The target is 3-dehydroquinate dehydratase: MRITVVNGPNLNMLGKRESGFYGTFTLADLEKAILDHVKGRAEVAFYQSNHEGEIITYLQNLGENDRLILNAASLTHTSIGIRDALNATKVPFVEVHISNVYAREEFRQKSYLSDIARGVIAGLGADGYLAAADYFIRNQK

The starting design is a 94-residue minibinder: SEPERKLRAYAEILRRAERAGEPVFVVFRDGGYLLAAFRDPESPLPYLPLAFRADTPEERRRKFRALQEIAAEIAKGRLSIDSLAAIRAILDRR

In silico complex, binder last:
């Protein structure tokens, strides 16, 4: 089993621009926290892109041993393309949001991804990724 | 009951939700069940766990949308996590 973590637009700026939701915790810090947490229980891969098409292509190349942790960021609320890639590959995934998107702007309350996800975790910060990893490790079938 | 056993299997996720400083929404699909938890730091309850069957893809979509509406209403302060009747009314409409 390989746990694949995909982060969408602007998550490369984690810890650099938005202090209210993310603090000083960077994407690199997140990746290290996930690696340290999973250590020896599964392989881990990381991918981040600001570009919808790059994310779609990356998802299309996932295999049957992949378990996806997806924070598609703004694309969660806009991308039928990502939705269609997930349906086509049938990759098991958990949708993660660092903040509680339901407390933000009204247009962030619609997700094109949540109803086909294995689960949704919102408002746990970086711990949401660790919880998603534990879910997959405990449910390897 | 089986729903209760499944919620206990996600106990670590729920314990993480108890420590959150903002409203938390967690839902997982496990076989024919949806397992949801809501956390509101303004409530004396540590979290509100829900578990129920949704046996078809259409039922899962309807219930998932209802759970998202509940999460939004709680996060905006328009629905209390303590208001089980109101929460059930939303679930039953969807």
């Amino acid at each position: 089993m390989r746990i694949t973590v995909v982060n969408g637009p602007n998550l490369n700026m984690l810890g650099k621009r938005e202090s209210g939701f993310y603090g000083t915790f960077t994407l690199a810090d997140l990746e290290k926290a996930i690696l340290d947490h999973v250590k020896g229980r599964a392989e881990v891969a990381f991918y981040q892109s600001n570009h919808e098409g790059e994310i779609i292509t990356y998802l299309q190349n996932l295999g049957e041993n992949d378990r996806l942790i997806l924070n598609a960021a703004s694309l969660t609320h806009t991308s039928i393309g990502i939705r269609d890639a997930l349906n086509a590959t049938k990759v098991p995934f958990v949708e993660v949001h660092i903040s509680n998107v339901y407390a933000r702007e009204e247009f962030r309350q619609k997700s094109y991804l949540s109803d086909i996800a294995r689960g949704v975790i919102a408002g746990l910060g970086a711990d949401g990724y660790l919880a998603a990893a534990d879910y997959f490790i405990r449910n390897q079938k | 009951s089986e729903p209760e056993r499944k919620l206990r299997a996600y106990a670590e996720i729920l314990r993480r939700a108890e420590r959150a400083g903002e409203p938390v929404f967690v839902v997982f699909r496990d076989g024919g069940y949806l397992l949801a938890a809501f956390r509101d730091p303004e409530s004396p309850l540590p979290y509100l766990p829900l578990a129920f069957r949704a046996d078809t893809p259409e039922e899962r979509r309807r219930k998932f949308r209802a759970l998202q509406e509940i999460a939004a209403e709680i996060a905006k302060g328009r629905l209390s996590i303590d208001s089980l009747a109101a929460i059930r009314a939303i679930l039953d409409r969807r």

The site centers on a target strand, G119 to A122, with which the binder's first strand pairs through backbone hydrogen bonds from F25, V27 and R29. On one side, the binder's first helix meets the target helix carrying D127, D134, Y135 and R138. On the other, its second helix lies against target Y102, A103, Q109, S114 and D115. All structures and effects on binding described here are computed, and none has been measured.

The first mutant carries E12P, in the binder's first helix, where the glutamate only grazes target D134. Computed binding goes up sharply, and this mutant becomes the running best. The proline itself just brushes target R138, but binder Y10 gains a hydrogen bond to target N139 and binder I13 settles against target D134, while the second helix gives up some contact. The benefit may therefore come from how proline, with its restricted backbone, positions its neighbors.

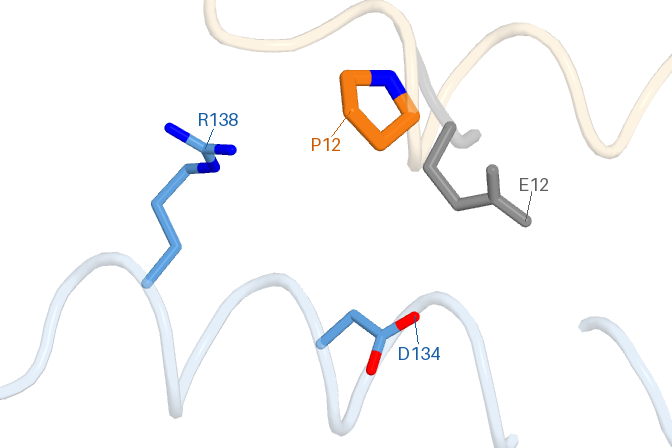
E12P, with the old side chain in gray, the new one in orange, and target D134 and R138 in blue. Throughout, dashed lines are the polar contacts of just the one model drawn; some don't hold up in repeat predictions, and the text doesn't count them.

A71K replaces a second-helix alanine that rests against target Y102. The mutation is predicted to destabilize the complex severely and is dropped. No reliable binding arrangement emerges, so the lysine's contacts are unknown. Most likely, a long, charged side chain cannot fit where a methyl group meets the aromatic ring.

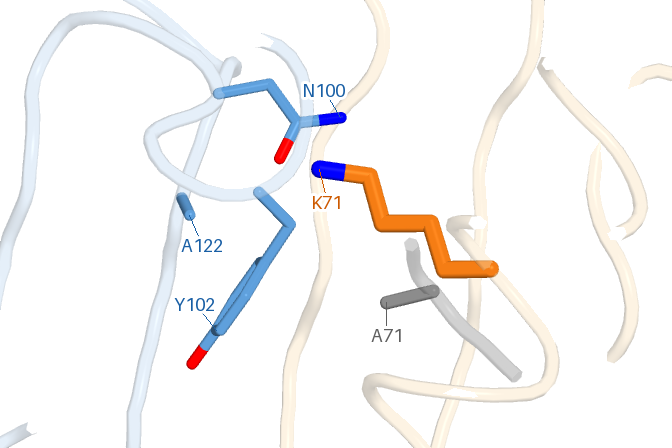
A71K, overlaid on the earlier design's pose, with target N100, Y102 and A122.

L14F changes a first-helix leucine that has no lasting contact with the target. Predicted binding is greatly improved, and L14F joins E12P in the running best. The phenylalanine also stays off the target, although binder A75 now reaches target Y102. Better packing within the binder is a possible cause, but the contacts alone do not explain so large a gain.

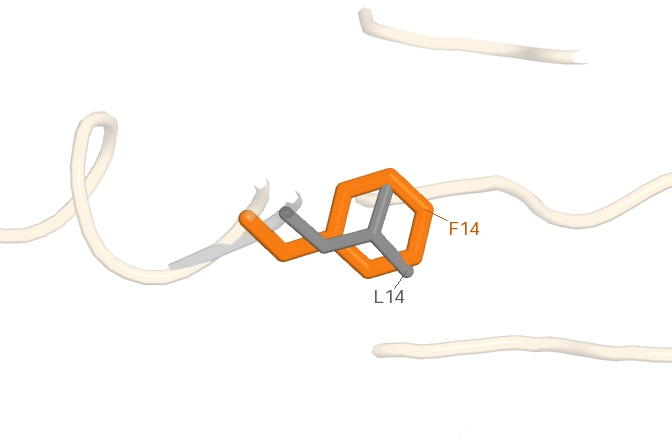
L14F, with no target residue near enough to show.

V24F+F28V exchanges a small and a large side chain along the pairing strand. Binder V24 touches target G123 and L124, while binder F28 sits among target V94, I121 and Y135. The modelled interface deteriorates badly, and neither mutation is kept. F24 has the same partners as the valine it replaces, but V28 retains only target Y135. An underfilled hydrophobic pocket is the likely cause, though the two mutations are not separated here.

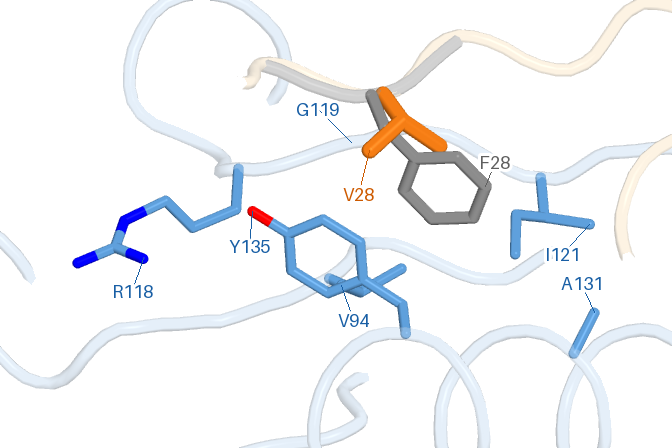
F28V from the double mutant, among target residues including V94, I121 and Y135.

F52V alters the binder's third strand, at a position with no persistent target contact. Predicted binding is essentially unchanged, and the running best stands. The valine does not engage the target either, and although binder R29 comes close to the like-charged target R118, the ring at position 52 appears dispensable.

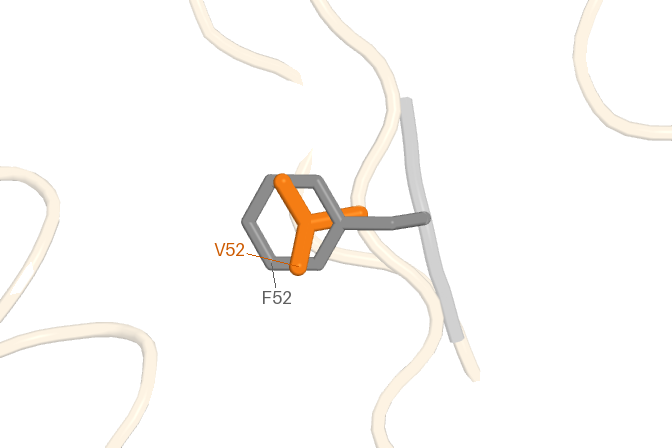
F52V, with no target residue in close range.

R88Q removes a positive charge from the binder's third helix, where the arginine has no steady partner on the target. Computed binding goes down, so R88 stays. The glutamine has no such partner either, and the interface contacts offer no explanation. An effect on the binder's own fold or overall charge is conceivable.

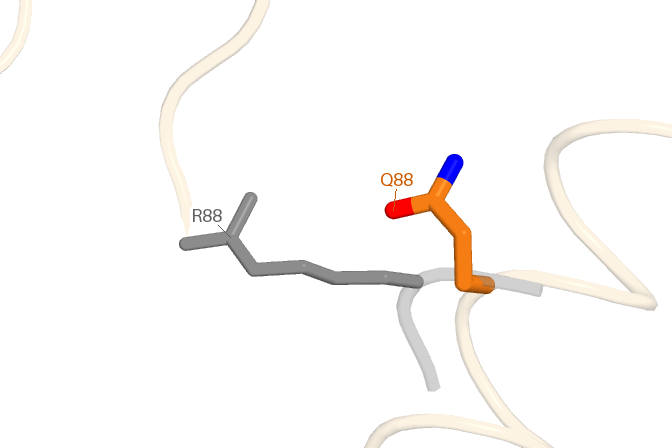
R88Q, too far from the target for any of its residues to appear.

F28Y adds a hydroxyl to the binder ring lodged among target V94, I121 and Y135. This is predicted to weaken binding greatly, and the phenylalanine is retained. The tyrosine still touches target I121 and Y135 and forms a hydrogen bond to the backbone of target A131, but it loses target V94, and the binder's second helix sheds some packing. The new bond apparently does not repay the cost of fitting a polar group into a snug, nonpolar space.

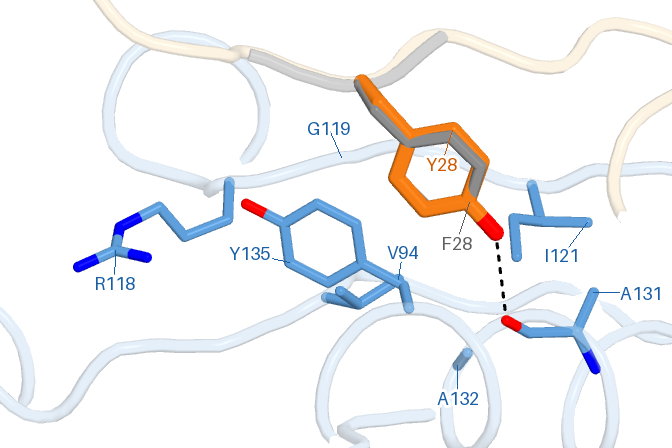
F28Y, with surrounding target residues including V94, I121, A131 and Y135.

F52V+F64L combines the third-strand mutation, away from the interface, with one in the second helix, where F64 lies against target S114 and V120. The pair is predicted to stabilize the complex, and both mutations enter the running best. L64 touches target S114 and D115, binder F28 adds contact with target G119, and the backbone of binder A9 hydrogen-bonds to target R138. Because F52V alone makes little difference, F64L probably supplies the gain, perhaps by letting the binder seat more closely.

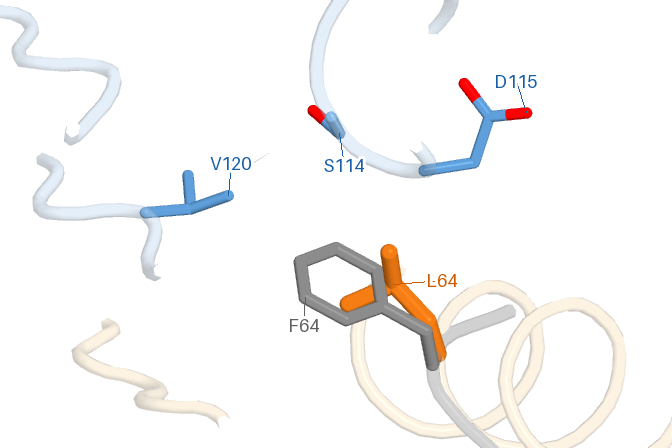
F64L beside target S114, D115 and V120.

R16M replaces a first-helix arginine that forms salt bridges with target D127 and D134 and lies along target L130 and A131. Computed binding holds about level, and the mutation is not carried forward. Methionine cannot form the salt bridges, but it keeps target L130 and A131 and adds target L124. Nonpolar packing seems able to stand in for the charge pairs, which often contribute little when exposed to water.

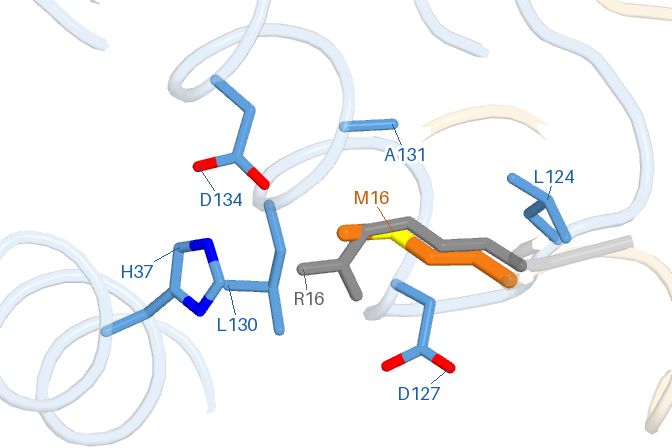
R16M, with target residues including L124, D127, L130, A131 and D134.

R29E reverses a charge on the pairing strand, where binder R29 shares a backbone hydrogen bond with target R118 and rests against it despite their like charges. Predicted binding is about the same, so R29 remains. The glutamate preserves the bond and the packing, removes the like-charge pairing and adds a backbone hydrogen bond to target Y135, while a few contacts elsewhere shift. This position seems to act mainly through its backbone.

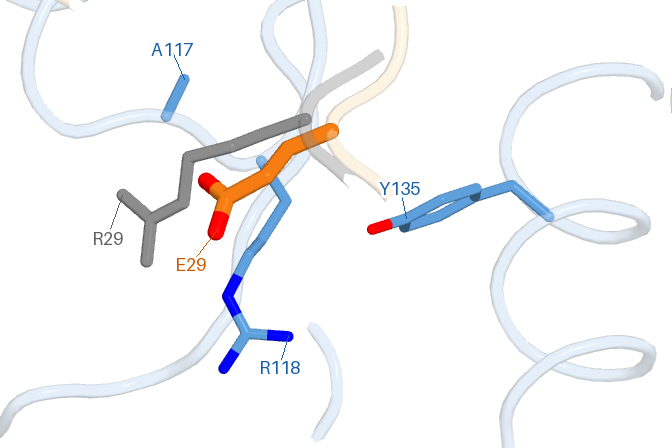
R29E next to target A117, R118 and Y135.

I13V trims a first-helix side chain that touches target D134 and Y135. The modelled interface neither improves nor deteriorates appreciably, and the isoleucine stays. The valine merely skims target A131, and binder A9 loses its hydrogen bond to target R118, which suggests that these contacts bear little of the load.

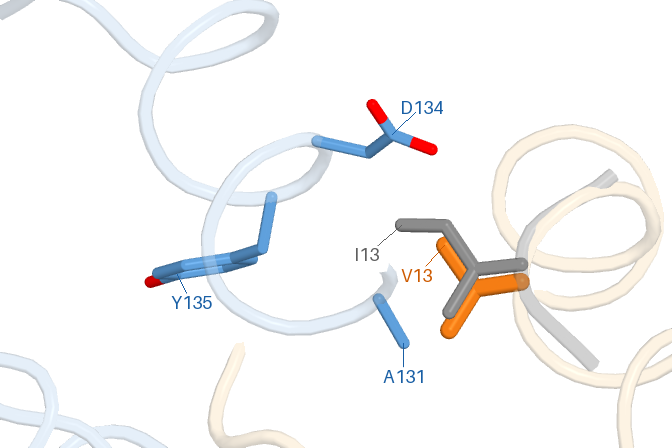
I13V facing target A131, D134 and Y135.

E22D shortens an acidic residue in the binder loop before the pairing strand, where the glutamate contacts target G123. Computed binding hardly moves, leaving the running best as it is. The aspartate has no steady hold on the target, so the glutamate's contact is probably incidental.

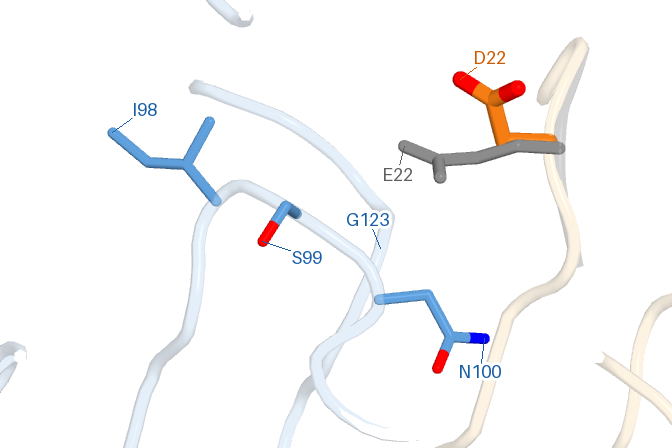
E22D near target I98, S99, N100 and G123.

Y10D+E22K changes the same loop glutamate, beside target G123, together with a first-helix tyrosine that leans on target Y135. Predicted binding is reduced, and the pair is set aside. Neither new side chain keeps a target contact, and the backbone hydrogen bonds from binder A9 to target R138 and from binder P23 to target N100 disappear. Since E22D gives up the loop contact at no evident cost, the lost aromatic packing is a plausible cause, but the charge reversal may also contribute.

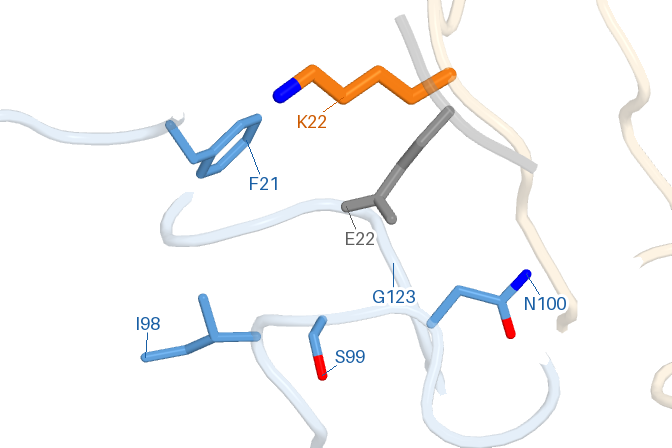
E22K from the double mutant, with target F21, I98, S99, N100 and G123.

G32P+L35I alters a loop glycine and a second-strand leucine of the binder, neither in regular contact with the target. Predicted binding is effectively unchanged, and neither mutation is adopted. The new residues also stay clear of the interface, which shifts only in detail. This part of the binder apparently tolerates a stiffer loop together with a differently branched side chain.

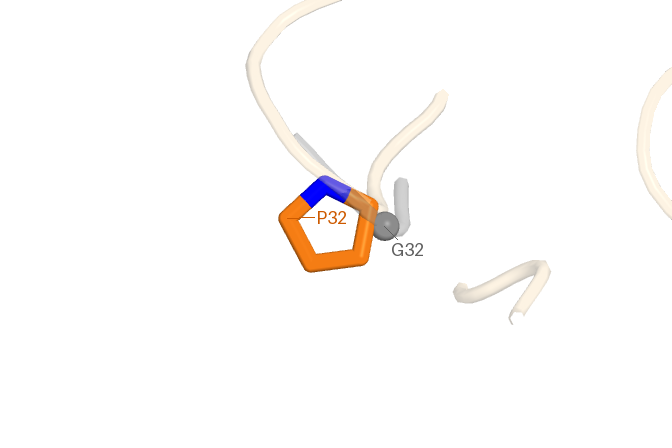
G32P, with no target residue close enough to draw.

R16Y+G32N replaces the arginine that bridges to target D127 and D134, along with the loop glycine that lies off the interface. Computed binding stays roughly where it is, as does the running best. The tyrosine spreads across target L124, D127, L130 and A131 and hydrogen-bonds to target D134, while binder N32 finds no stable partner on the target. As with R16M, a large side chain covering this patch seems to serve without a positive charge.

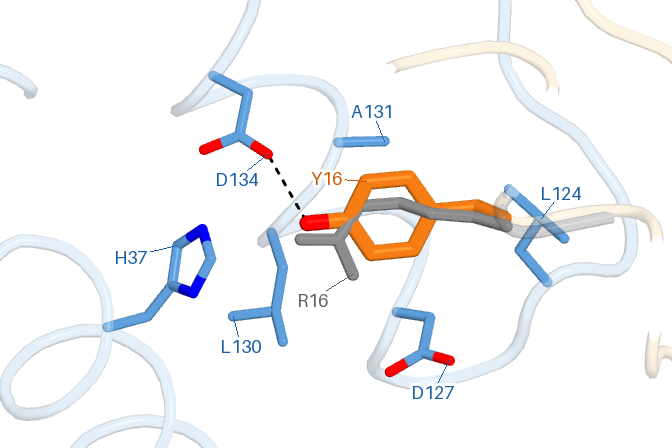
R16Y, with target residues including L124, D127, L130, A131 and D134.

A17L+K63L introduces leucines in place of a first-helix alanine that scarcely reaches target L124 and a second-helix lysine with no sustained target contact. The pair is predicted to weaken binding and is discarded. L17 now rests on target L124 and L63 remains off the target, but contact is lost between binder F25 and target V120 and between binder A75 and target Y102. Either mutation might disturb how the binder sits, offsetting the added local packing.

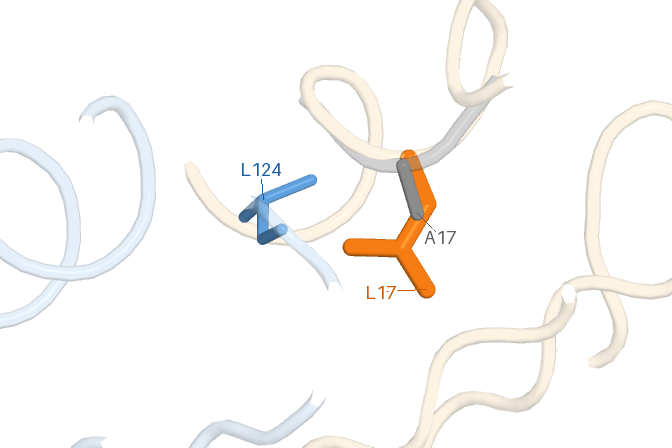
A17L alongside target L124.

F28A+A72H removes the ring that sits among target V94, G119, I121 and Y135, and enlarges a second-helix alanine in glancing contact with target Y102 and Q109. Computed binding goes down steeply, and both mutations are left behind. A28 makes only faint contact, whereas H72 forms hydrogen bonds with target E106, Q109 and the backbone of Y102. The histidine's own effect is not isolated, but the other mutants at position 28 point to the emptied pocket as the likely cause.

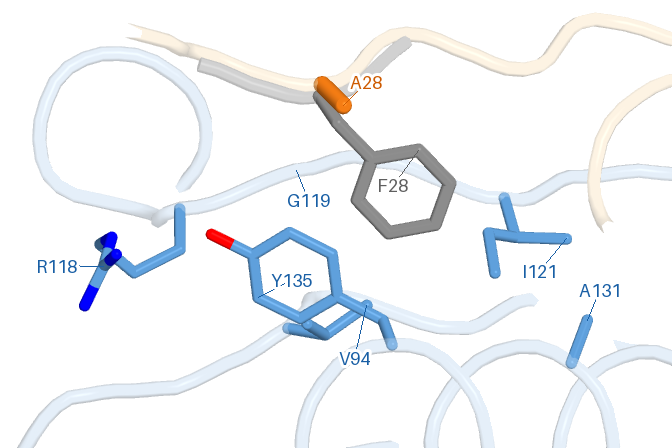
F28A from the double mutant, with target residues including V94, G119, I121 and Y135.

The best design overall is E12P+L14F+F52V+F64L, which has a confidently modelled interface and far better predicted binding than the start: SEPERKLRAYAPIFRRAERAGEPVFVVFRDGGYLLAAFRDPESPLPYLPLAVRADTPEERRRKLRALQEIAAEIAKGRLSIDSLAAIRAILDRR

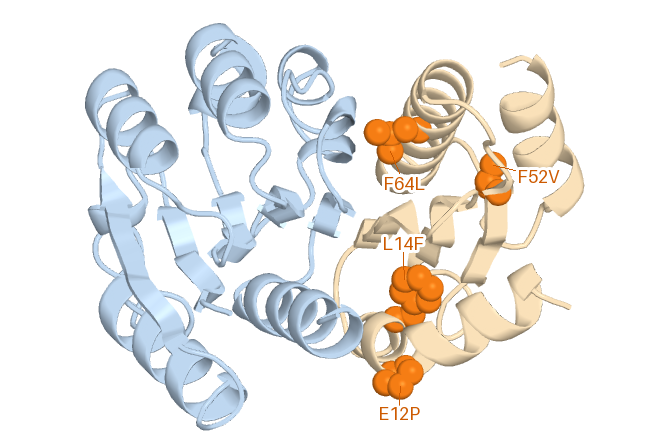
The final complex, with the target in pale blue, the binder in pale orange, and side chains that differ from the start as orange spheres.

For this target, the predictions favor a binder strand that pairs with target R118 to A122 through the backbones of positions 25, 27 and 29, and that places F28 among target V94, I121 and Y135. Every mutant with a smaller or more polar residue at position 28 has much weaker predicted binding. In the binder's second helix, they favor a small residue at 71 against target Y102, alanine rather than lysine, and leucine at 64 beside target S114 and D115, tested together with V52. In the first helix, P12 and F14 bring the largest computed gains despite making little or no direct contact.

Binder position 16 accepts arginine, methionine or tyrosine over target L130 and A131, and positions 13, 22 and 29 tolerate valine, aspartate and glutamate, respectively. The predictions argue against R88Q and the pairs Y10D+E22K and A17L+K63L. Above all, they favor keeping phenylalanine in the hydrophobic pocket and alanine against target Y102, and in no mutant do added hydrogen bonds make up for replacing that phenylalanine.